User: The target is a DUF5655 domain-containing protein from an unclassified Microbacterium.

Target sequence: MDQEPTVEQYLDGKSPEVVALYDRFIELAEGCGPFIYSVNKSAITIKGTRRGFAGVVPGDDHLRGYLDLTRAIGADPRIQRSAPYESRLFVNYFRVTSLDEMDDTFAQWLAEAYEVGRGAHLAGPKQR

Starting nanobody, numbered sequentially along the chain: EVQLVESGGGLVQAGGSLRLSCVASGIIIRYLELAWYRQPPGNERDWVATIRGRRTDYADSVKGRFTVSRDNAKNTLYLQMNSLEPEDTATYYCWDKFLDIWGQGTLVTVSS

Co-folded model of the target and the binder:
Amino acid sequence: MDQEPTVEQYLDGKSPEVVALYDRFIELAEGCGPFIYSVNKSAITIKGTRRGFAGVVPGDDHLRGYLDLTRAIGADPRIQRSAPYESRLFVNYFRVTSLDEMDDTFAQWLAEAYEVGRGAHLAGPKQR
Amino acid sequence: EVQLVESGGGLVQAGGSLRLSCVASGIIIRYLELAWYRQPPGNERDWVATIRGRRTDYADSVKGRFTVSRDNAKNTLYLQMNSLEPEDTATYYCWDKFLDIWGQGTLVTVSS
């Protein structure tokens, strides 16, 4: 009974501006290396070889999402909140309204998340 | 509309057990990454346990005493809490990572 939506179905009806934000996010993610989509009713999520590392939730005039990192991202207006999620990971929720917000700093956050997707966080001791 | 509703809280003596439930509606729990948090009186919410696919992880303070699980057929997340201590007194919340949404919470009070 339950069928996963496609990315195309999920983005249907979103403004061109929101689709452009989504495309920029995916472009940055593709720059990190290969990944697989895992789309569900709540979010478009992306997975590396070991686990999911990020997801996006398109809104009416913005792109929301999250990045799984081994740290909480510090103060930045794009980061809505951070929370521990597993003993080695924090989820960091973001909200962006313009392409300019997905800059080199954002790309670095996404690269950190990509390493979590490869399981790099599992090689060391639990985070503090 | 997506909702998470916790139940099963109550008063229990130290050493006792409780099982909390979190019933999801409007979303299929099988595809989610879910966690339990707790908020002791006068304190911030603390992470307790996470379930992601078949993987589980726990805060050090509850390892060996608490077990998170889910029943996909009932669309329900569980937290089995054994060997309860007064320090486990808190309002317990279930949480969905993808939407960053919370249930209303269920109060657990552990008496000495």
């Amino acid at each position: 009974m339950d069928q996963e939506p496609t990315v195309e179905q999920y983005l249907d009806g979103k403004s061109p501006e929101v689709v452009a934000l989504y495309d920029r996010f995916i472009e940055l993610a593709e720059g990190c290396g290969p990944f697989i989509y895992s789309v569900n009713k709540s979010a478009i999520t992306i997975k590396g070889t070991r686990r999911g590392f990020a997801g996006v939730v398109p809104g009416d005039d913005h792109l929301r999402g999250y990045l799984d990192l081994t740290r909480a991202i510090g103060a930045d207006p794009r980061i809505q909140r951070s929370a521990p999620y597993e003993s080695r990971l924090f989820v960091n929720y973001f909200r962006v309204t313009s392409l300019d917000e997905m800059d080199d700093t954002f790309a670095q956050w996404l690269a950190e998340a990509y390493e979590v997707g490869r399981g790099a966080h599992l090689a060391g001791p639990k985070q503090r | 509309e997506v909702q998470l509703v916790e139940s099963g809280g109550g008063l229990v003596q130290a050493g006792g057990s409780l099982r909390l439930s979190c019933v999801a509606s409007g979303i299929i729990i099988r595809y989610l990454e879910l966690a339990w948090y707790r908020q002791p009186p006068g304190n911030e919410r603390d992470w307790v346990a996470t379930i992601r696919g078949r993987r589980t992880d726990y805060a050090d303070s509850v390892k060996g005493r608490f077990t998170v699980s889910r029943d996909n057929a009932k669309n329900t997340l569980y937290l089995q809490m054994n060997s309860l201590e007064p320090e486990d007194t808190a309002t317990y919340y279930c949480w969905d990572k993808f939407l960053d949404i919370w249930g209303q919470g269920t109060l657990v009070t552990v008496s000495s």

Advisor: All structures and outcomes here are computed predictions about the binding interface, not measurements.

User: Would you expect D57Y to loosen the nanobody's hold on the target?

Advisor: Yes, the predicted hold is far looser. Asp57, in CDR2, hydrogen-bonds to the target's Ser87 and lies against Glu86 despite their shared charge. The tyrosine variant cannot be placed reliably, so the cause is uncertain, but a bulky ring may fit poorly against this loop.

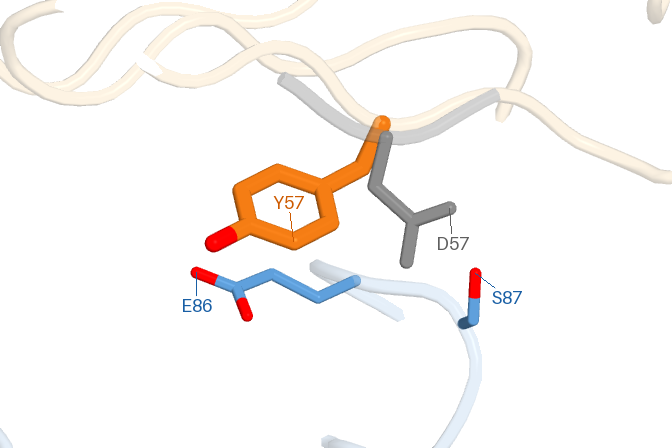
D57Y beside target Glu86 and Ser87, with the old side chain gray, the new one orange and target residues blue. Dashes in these pictures mark polar contacts in a single prediction; the text follows the consensus of the predictions, so the two can differ.

User: How should F98D rank against the starting design?

Advisor: Far below it in predicted binding. Phe98, in CDR3, rests on the target's Asn40, Ser42, Thr45 and Tyr66. No dependable binding arrangement emerges with aspartate, which is probably too small and too costly to bury in the ring's place.

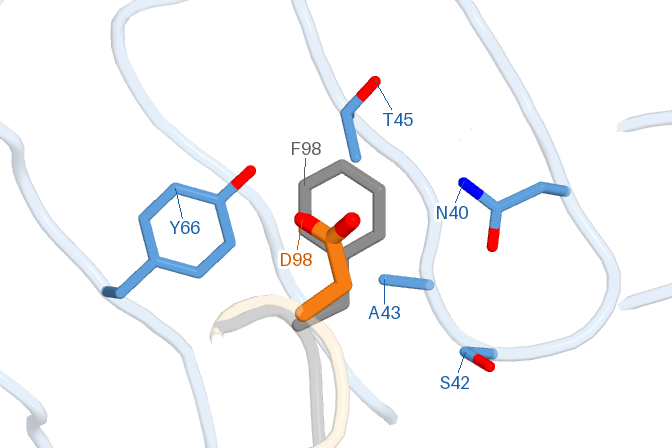
F98D overlaid on the earlier pose, with target Asn40, Ser42, Thr45 and Tyr66.

User: Is K97D predicted to be the better binder?

Advisor: No, it is predicted to be far worse. Lys97, in CDR3, lies along the target's Tyr66, Tyr85 and Val91 and forms a salt bridge with Asp68. The variant's position is uncertain, but aspartate would plausibly replace that attraction with repulsion.

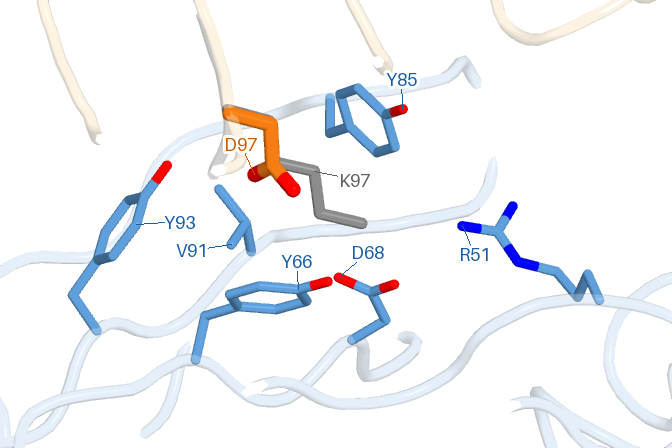
K97D overlaid on the earlier pose, with target Tyr66, Asp68, Tyr85 and Val91.

User: Does Y31N make the association less stable?

Advisor: No, the predicted association becomes more stable. Tyr31, in CDR1, only grazes the target's Asp2, Glu4 and Asn40, whereas asparagine hydrogen-bonds to Glu4. That bond may help, as may the loss of an unfavorable approach between binder Lys63 and target Lys126. This candidate becomes the best design so far.

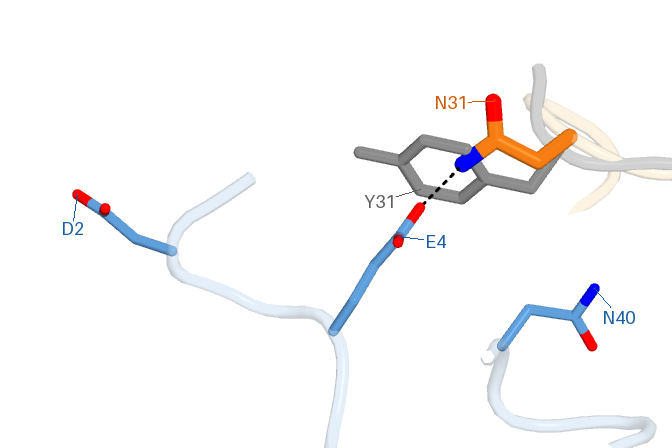
Y31N with target Asp2, Glu4 and Asn40.

User: Might adding E33A be expected to weaken binding?

Advisor: Yes, poorer binding is expected. In this design, CDR1's Glu33 forms a salt bridge with the target's Arg51, though it also sits near Asp68. Alanine merely touches target Tyr85, which suggests that a polar, acidic side chain is more useful here.

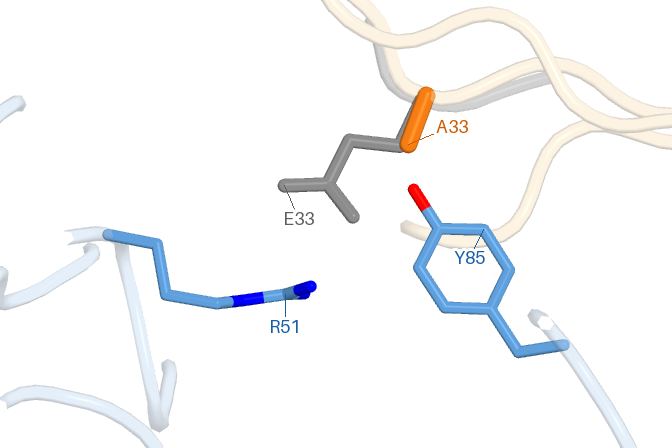
E33A with target Arg51 and Tyr85.

User: Would you expect N31S/L32F to destabilize the complex?

Advisor: No, predicted stability stays about the same. In CDR1, serine gives up the bond to target Glu4, while phenylalanine settles against target Asn40 and Ser42, where leucine only brushed Ser42. The effects may cancel, but they cannot be separated, and neither edit is kept.

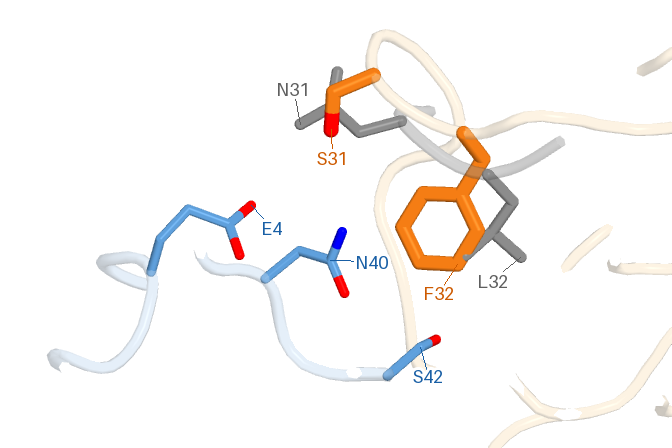
N31S/L32F with target Glu4, Asn40 and Ser42.

User: Would L32A loosen the hold?

Advisor: No, it is predicted to tighten it. The contacts do not explain why: alanine makes no lasting contact with the target, and binder Glu33 loses its salt bridge to target Arg51. A smaller residue might let the loops settle differently. The best design so far now carries Y31N/L32A.

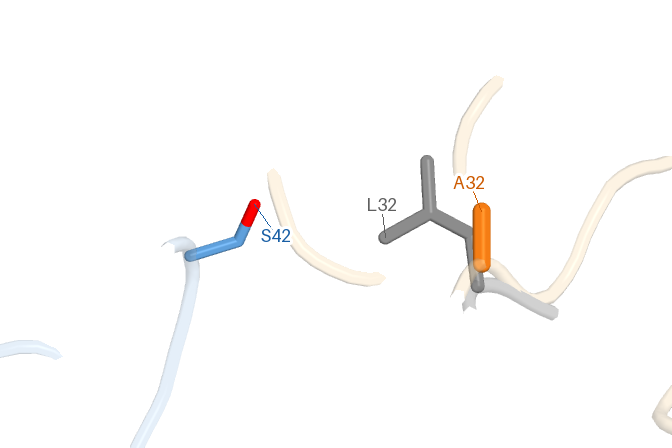
L32A near target Ser42.

User: How should F98L/D100V rank against that design?

Advisor: Below it in predicted binding. Leu98 still meets the target's Ser42, Thr45 and Tyr66 but no longer reaches Asn40 or Ala43. Val100, also in CDR3, keeps aspartate's contact with target Tyr93 but loses the salt bridge to Arg81. Either loss could contribute.

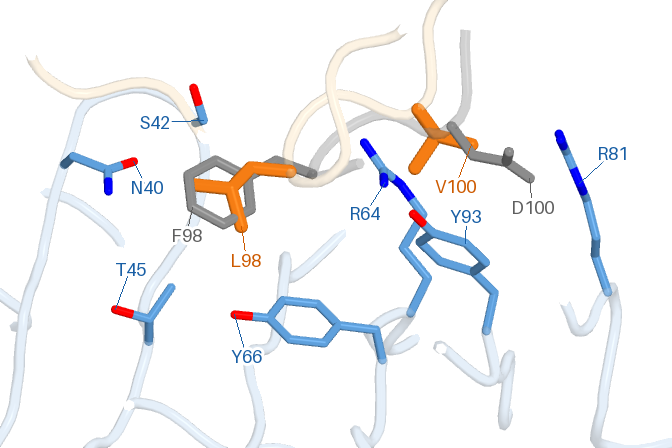
F98L/D100V with target Asn40, Ser42, Thr45, Tyr66, Arg81 and Tyr93.

User: Is K97Y predicted to bind better?

Advisor: No, far worse binding is predicted. Tyrosine keeps the contacts with the target's Tyr66, Tyr85 and Val91, along with the backbone hydrogen bond to Tyr93. However, the salt bridge to Asp68 becomes a neutral hydrogen bond, and binder Phe98 slips off target Asn40. Filling this site seems insufficient without the positive charge.

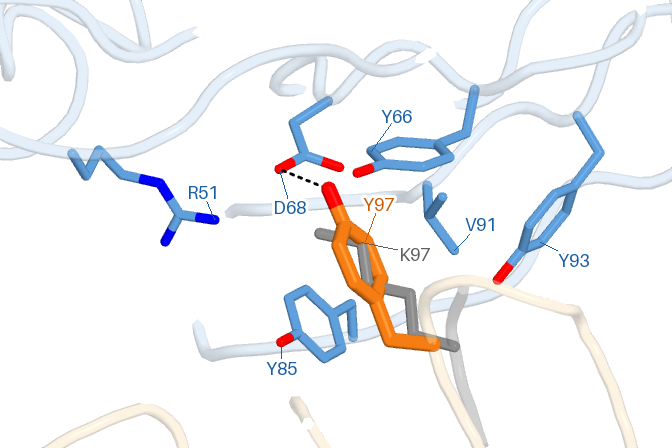
K97Y with target Tyr66, Asp68, Tyr85, Val91 and Tyr93.

User: Does E33K make the association less stable?

Advisor: Yes, much less stable in the prediction. In the best design so far, Glu33 lies against the target's Tyr85 and hydrogen-bonds to it. Lysine loses that interaction and brings a positive charge near target Arg51, a likely source of repulsion. Binder Asp57 also stops resting on target Glu86.

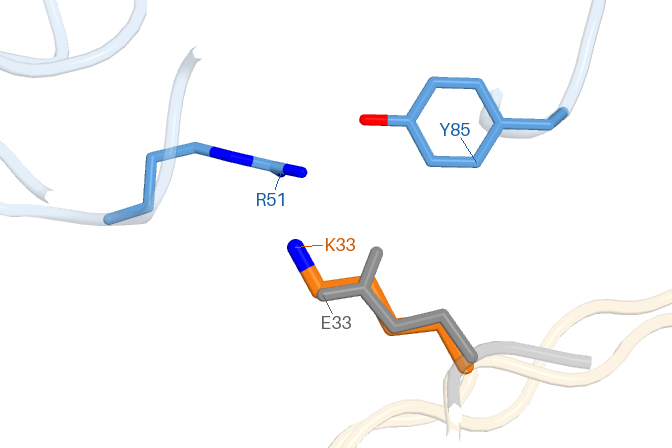
E33K with target Arg51 and Tyr85.

User: Might I28D/D57R bind the target more poorly?

Advisor: No, it is expected to bind better. Arg57 gives up the hydrogen bonds to target Ser87 but lies against Glu86 without aspartate's charge conflict. Asp28, in CDR1, replaces an isoleucine that had no stable contact and comes near the similarly charged target Glu4. Binder Thr50 gains hydrogen bonds to target Tyr85 and Glu86, while framework Trp47 loses part of its contact with that region.

A flexible, positive side chain may suit position 57 where tyrosine did not, although neither edit can be credited alone. Both join the best design so far.

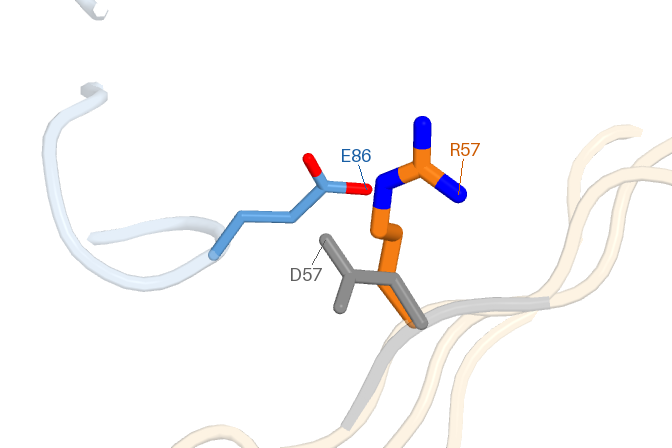
D57R beside target Glu86, with the old binder overlaid on the new pose.

User: Would you expect N31H/D100E to destabilize the complex?

Advisor: Yes, the modelled complex is less stable. Yet His31 keeps the hydrogen bond to target Glu4, and Glu100 keeps the salt bridge to target Arg81 and the contact with Tyr93. Binder Thr50 does lose its bond to target Tyr85, so the larger side chains may shift the fit, but the contacts offer little further explanation.

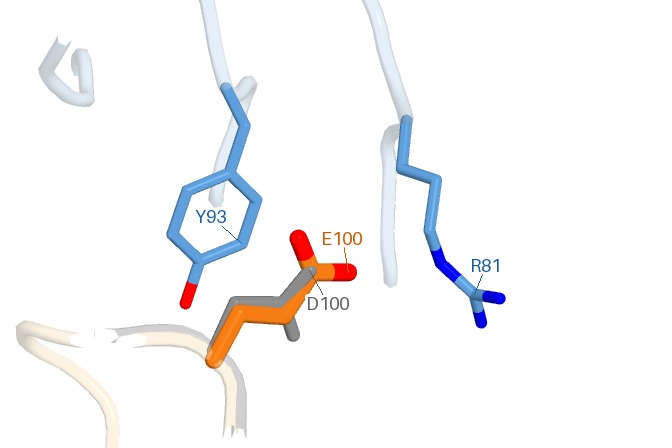
D100E with target Arg81 and Tyr93.

User: Would T50K/W95L loosen the hold?

Advisor: Yes, the predicted hold is far looser, and the variant has no clear placement on the target. The edits remove CDR2 Thr50's bonds to target Tyr85 and Glu86, and the broad ring that CDR3's Trp95 lays across target Tyr85, Val91 and Tyr93. Disturbing both supports around Tyr85 may be too much, though their shares are unknown.

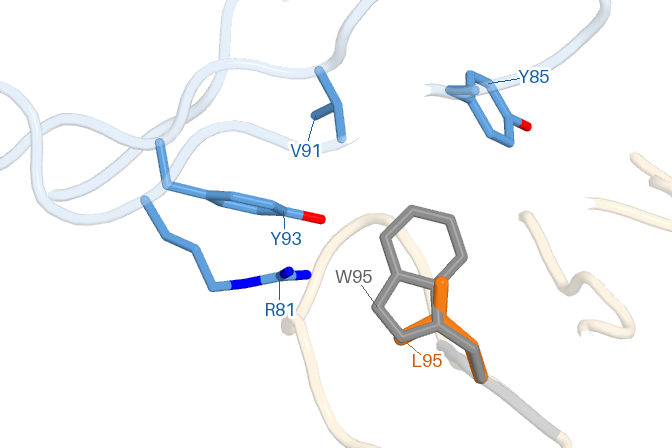
W95L overlaid on the earlier pose, with target Tyr85, Val91 and Tyr93.

User: Where should F98N rank against the best design so far?

Advisor: Below it in predicted binding. Asparagine hydrogen-bonds to the target's Asn40, Ser42 and Tyr66 and touches Ala43, but loses Thr45. Polar bonds must compete with water, and here they apparently cannot replace the surface that an aromatic ring buries.

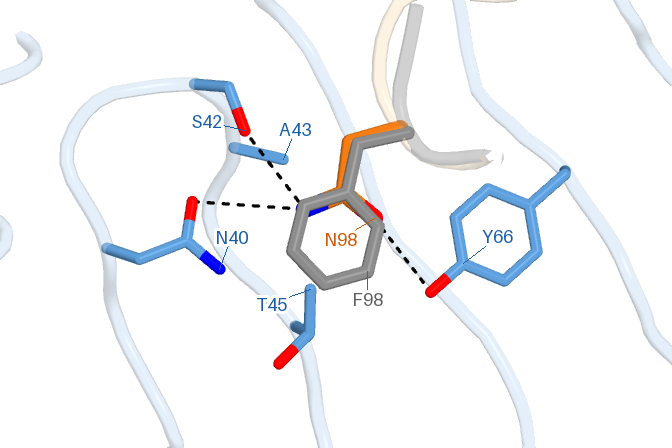
F98N with target Asn40, Ser42, Ala43, Thr45 and Tyr66.

User: Is W95D predicted to be the better binder?

Advisor: No, it is predicted to be worse. Aspartate only skims target Tyr93, leaving tryptophan's contacts with Tyr85 and Val91 unfilled, and binder Thr50 loses its bonds to target Tyr85 and Glu86. A new contact between binder Trp102 and target Arg81 does not compensate. This greasy patch seems to favor a large ring.

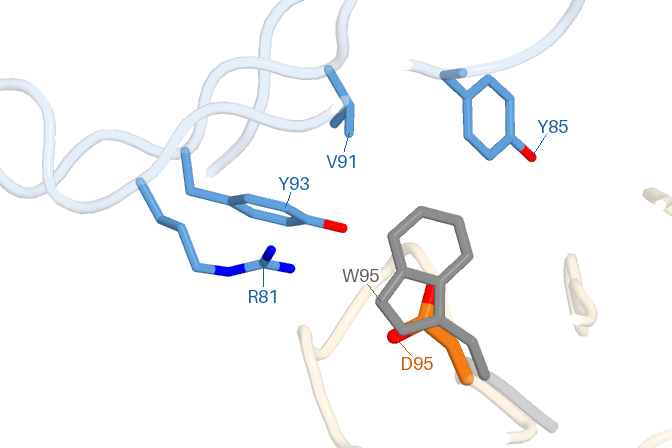
W95D with target Arg81, Tyr85, Val91 and Tyr93.

User: Does D100I make the association less stable?

Advisor: Yes, the predicted association is far less stable. Isoleucine still rests on target Tyr93 but cannot form aspartate's salt bridge with Arg81, and binder Thr50 again loses its hydrogen bonds. As a single edit, this is clearer evidence that the acid matters than F98L/D100V gave.

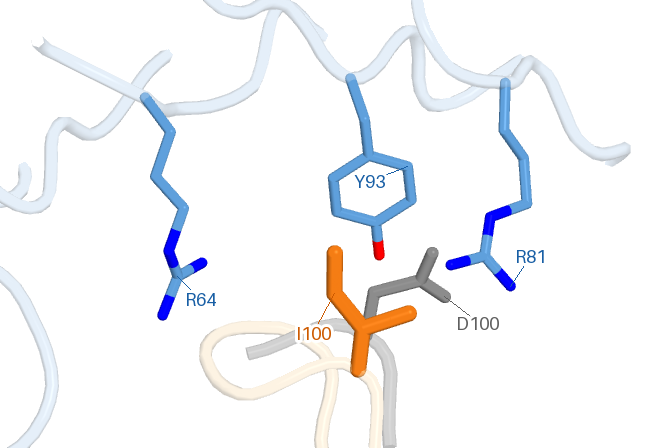
D100I with target Arg81 and Tyr93.

User: Might N31Q be expected to bind more poorly?

Advisor: No, predicted binding is similar. The longer glutamine leaves the target's Glu4 and leans on Asn40 instead, so the Glu4 hydrogen bond appears replaceable. The best design so far keeps asparagine.

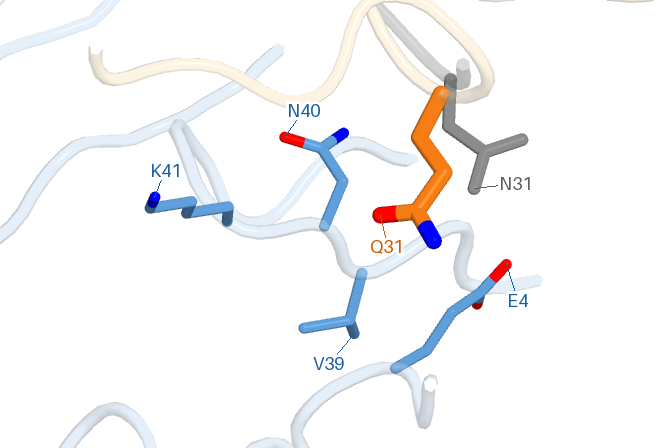
N31Q with target Glu4 and Asn40.

User: Would you expect K97N to destabilize the complex?

Advisor: Yes, it is predicted to be greatly destabilized, with no reliable binding geometry. Asparagine lacks both the charge that pairs with target Asp68 and the long hydrocarbon stretch that lies along Tyr66, Tyr85 and Val91. Like aspartate and tyrosine, it points to lysine's combination of reach and charge being important.

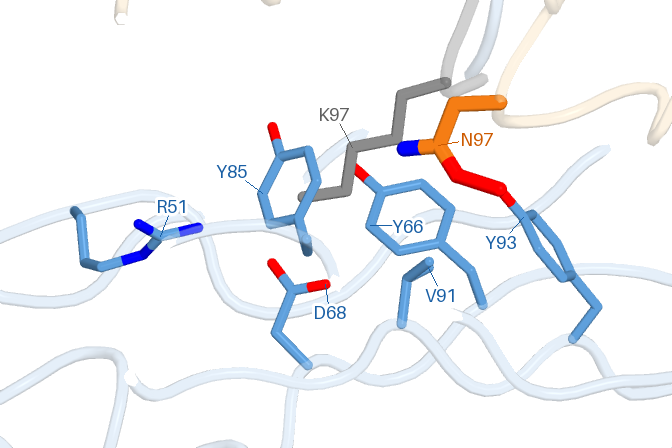
K97N with target Tyr66, Asp68, Tyr85 and Val91.

User: Would I27L loosen the hold?

Advisor: No, the predicted hold is about the same. At this CDR1 position, both isoleucine and leucine only glance off the target's Ser42, so exchanging them probably changes little. The edit is not kept.

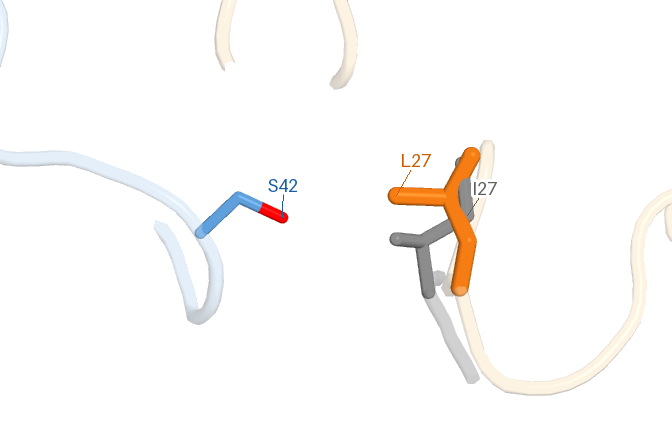
I27L near target Ser42.

User: Which design comes out best overall, and what does this target want from a binder?

Advisor: The best carries I28D/Y31N/L32A/D57R and is predicted to bind far better than the starting nanobody.

Final sequence: EVQLVESGGGLVQAGGSLRLSCVASGIDIRNAELAWYRQPPGNERDWVATIRGRRTRYADSVKGRFTVSRDNAKNTLYLQMNSLEPEDTATYYCWDKFLDIWGQGTLVTVSS

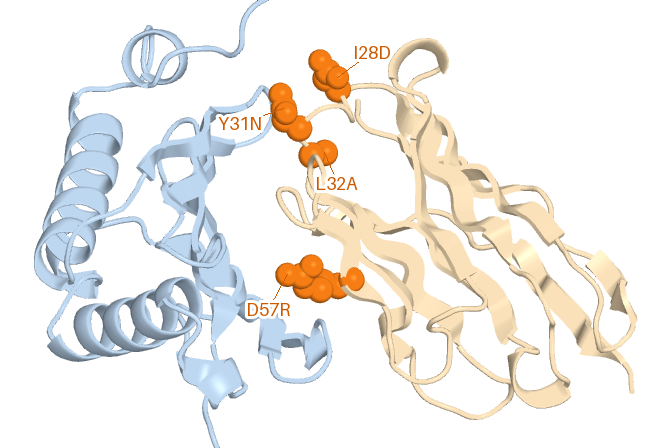
The final complex, with the target pale blue, the binder pale orange and the side chains that differ from the start as orange spheres.

The predictions favor keeping CDR3 as the core of the interface. It needs a long, positive side chain at 97 for target Asp68 and an acid at 100 for target Arg81, with aspartate the best supported. Aromatic rings suit 95, across target Tyr85, Val91 and Tyr93, and 98, over the patch formed by Asn40, Ser42, Ala43, Thr45 and Tyr66.

Around the target's Tyr85 and Glu86, the favored design has hydrogen bonds from Glu33 and Thr50, support from framework Trp47, and Arg57 against Glu86, although that arginine's benefit is seen only together with Asp28. The CDR1 edge is more forgiving: asparagine or glutamine suits 31, alanine improves on leucine at 32, and either isoleucine or leucine serves at 27.

The predictions argue against removing or reversing the charges at 33 and 97, putting a hydrophobic residue at 100, placing tyrosine at 57, or trading the rings at 95 and 98 for small polar side chains, even ones that add hydrogen bonds.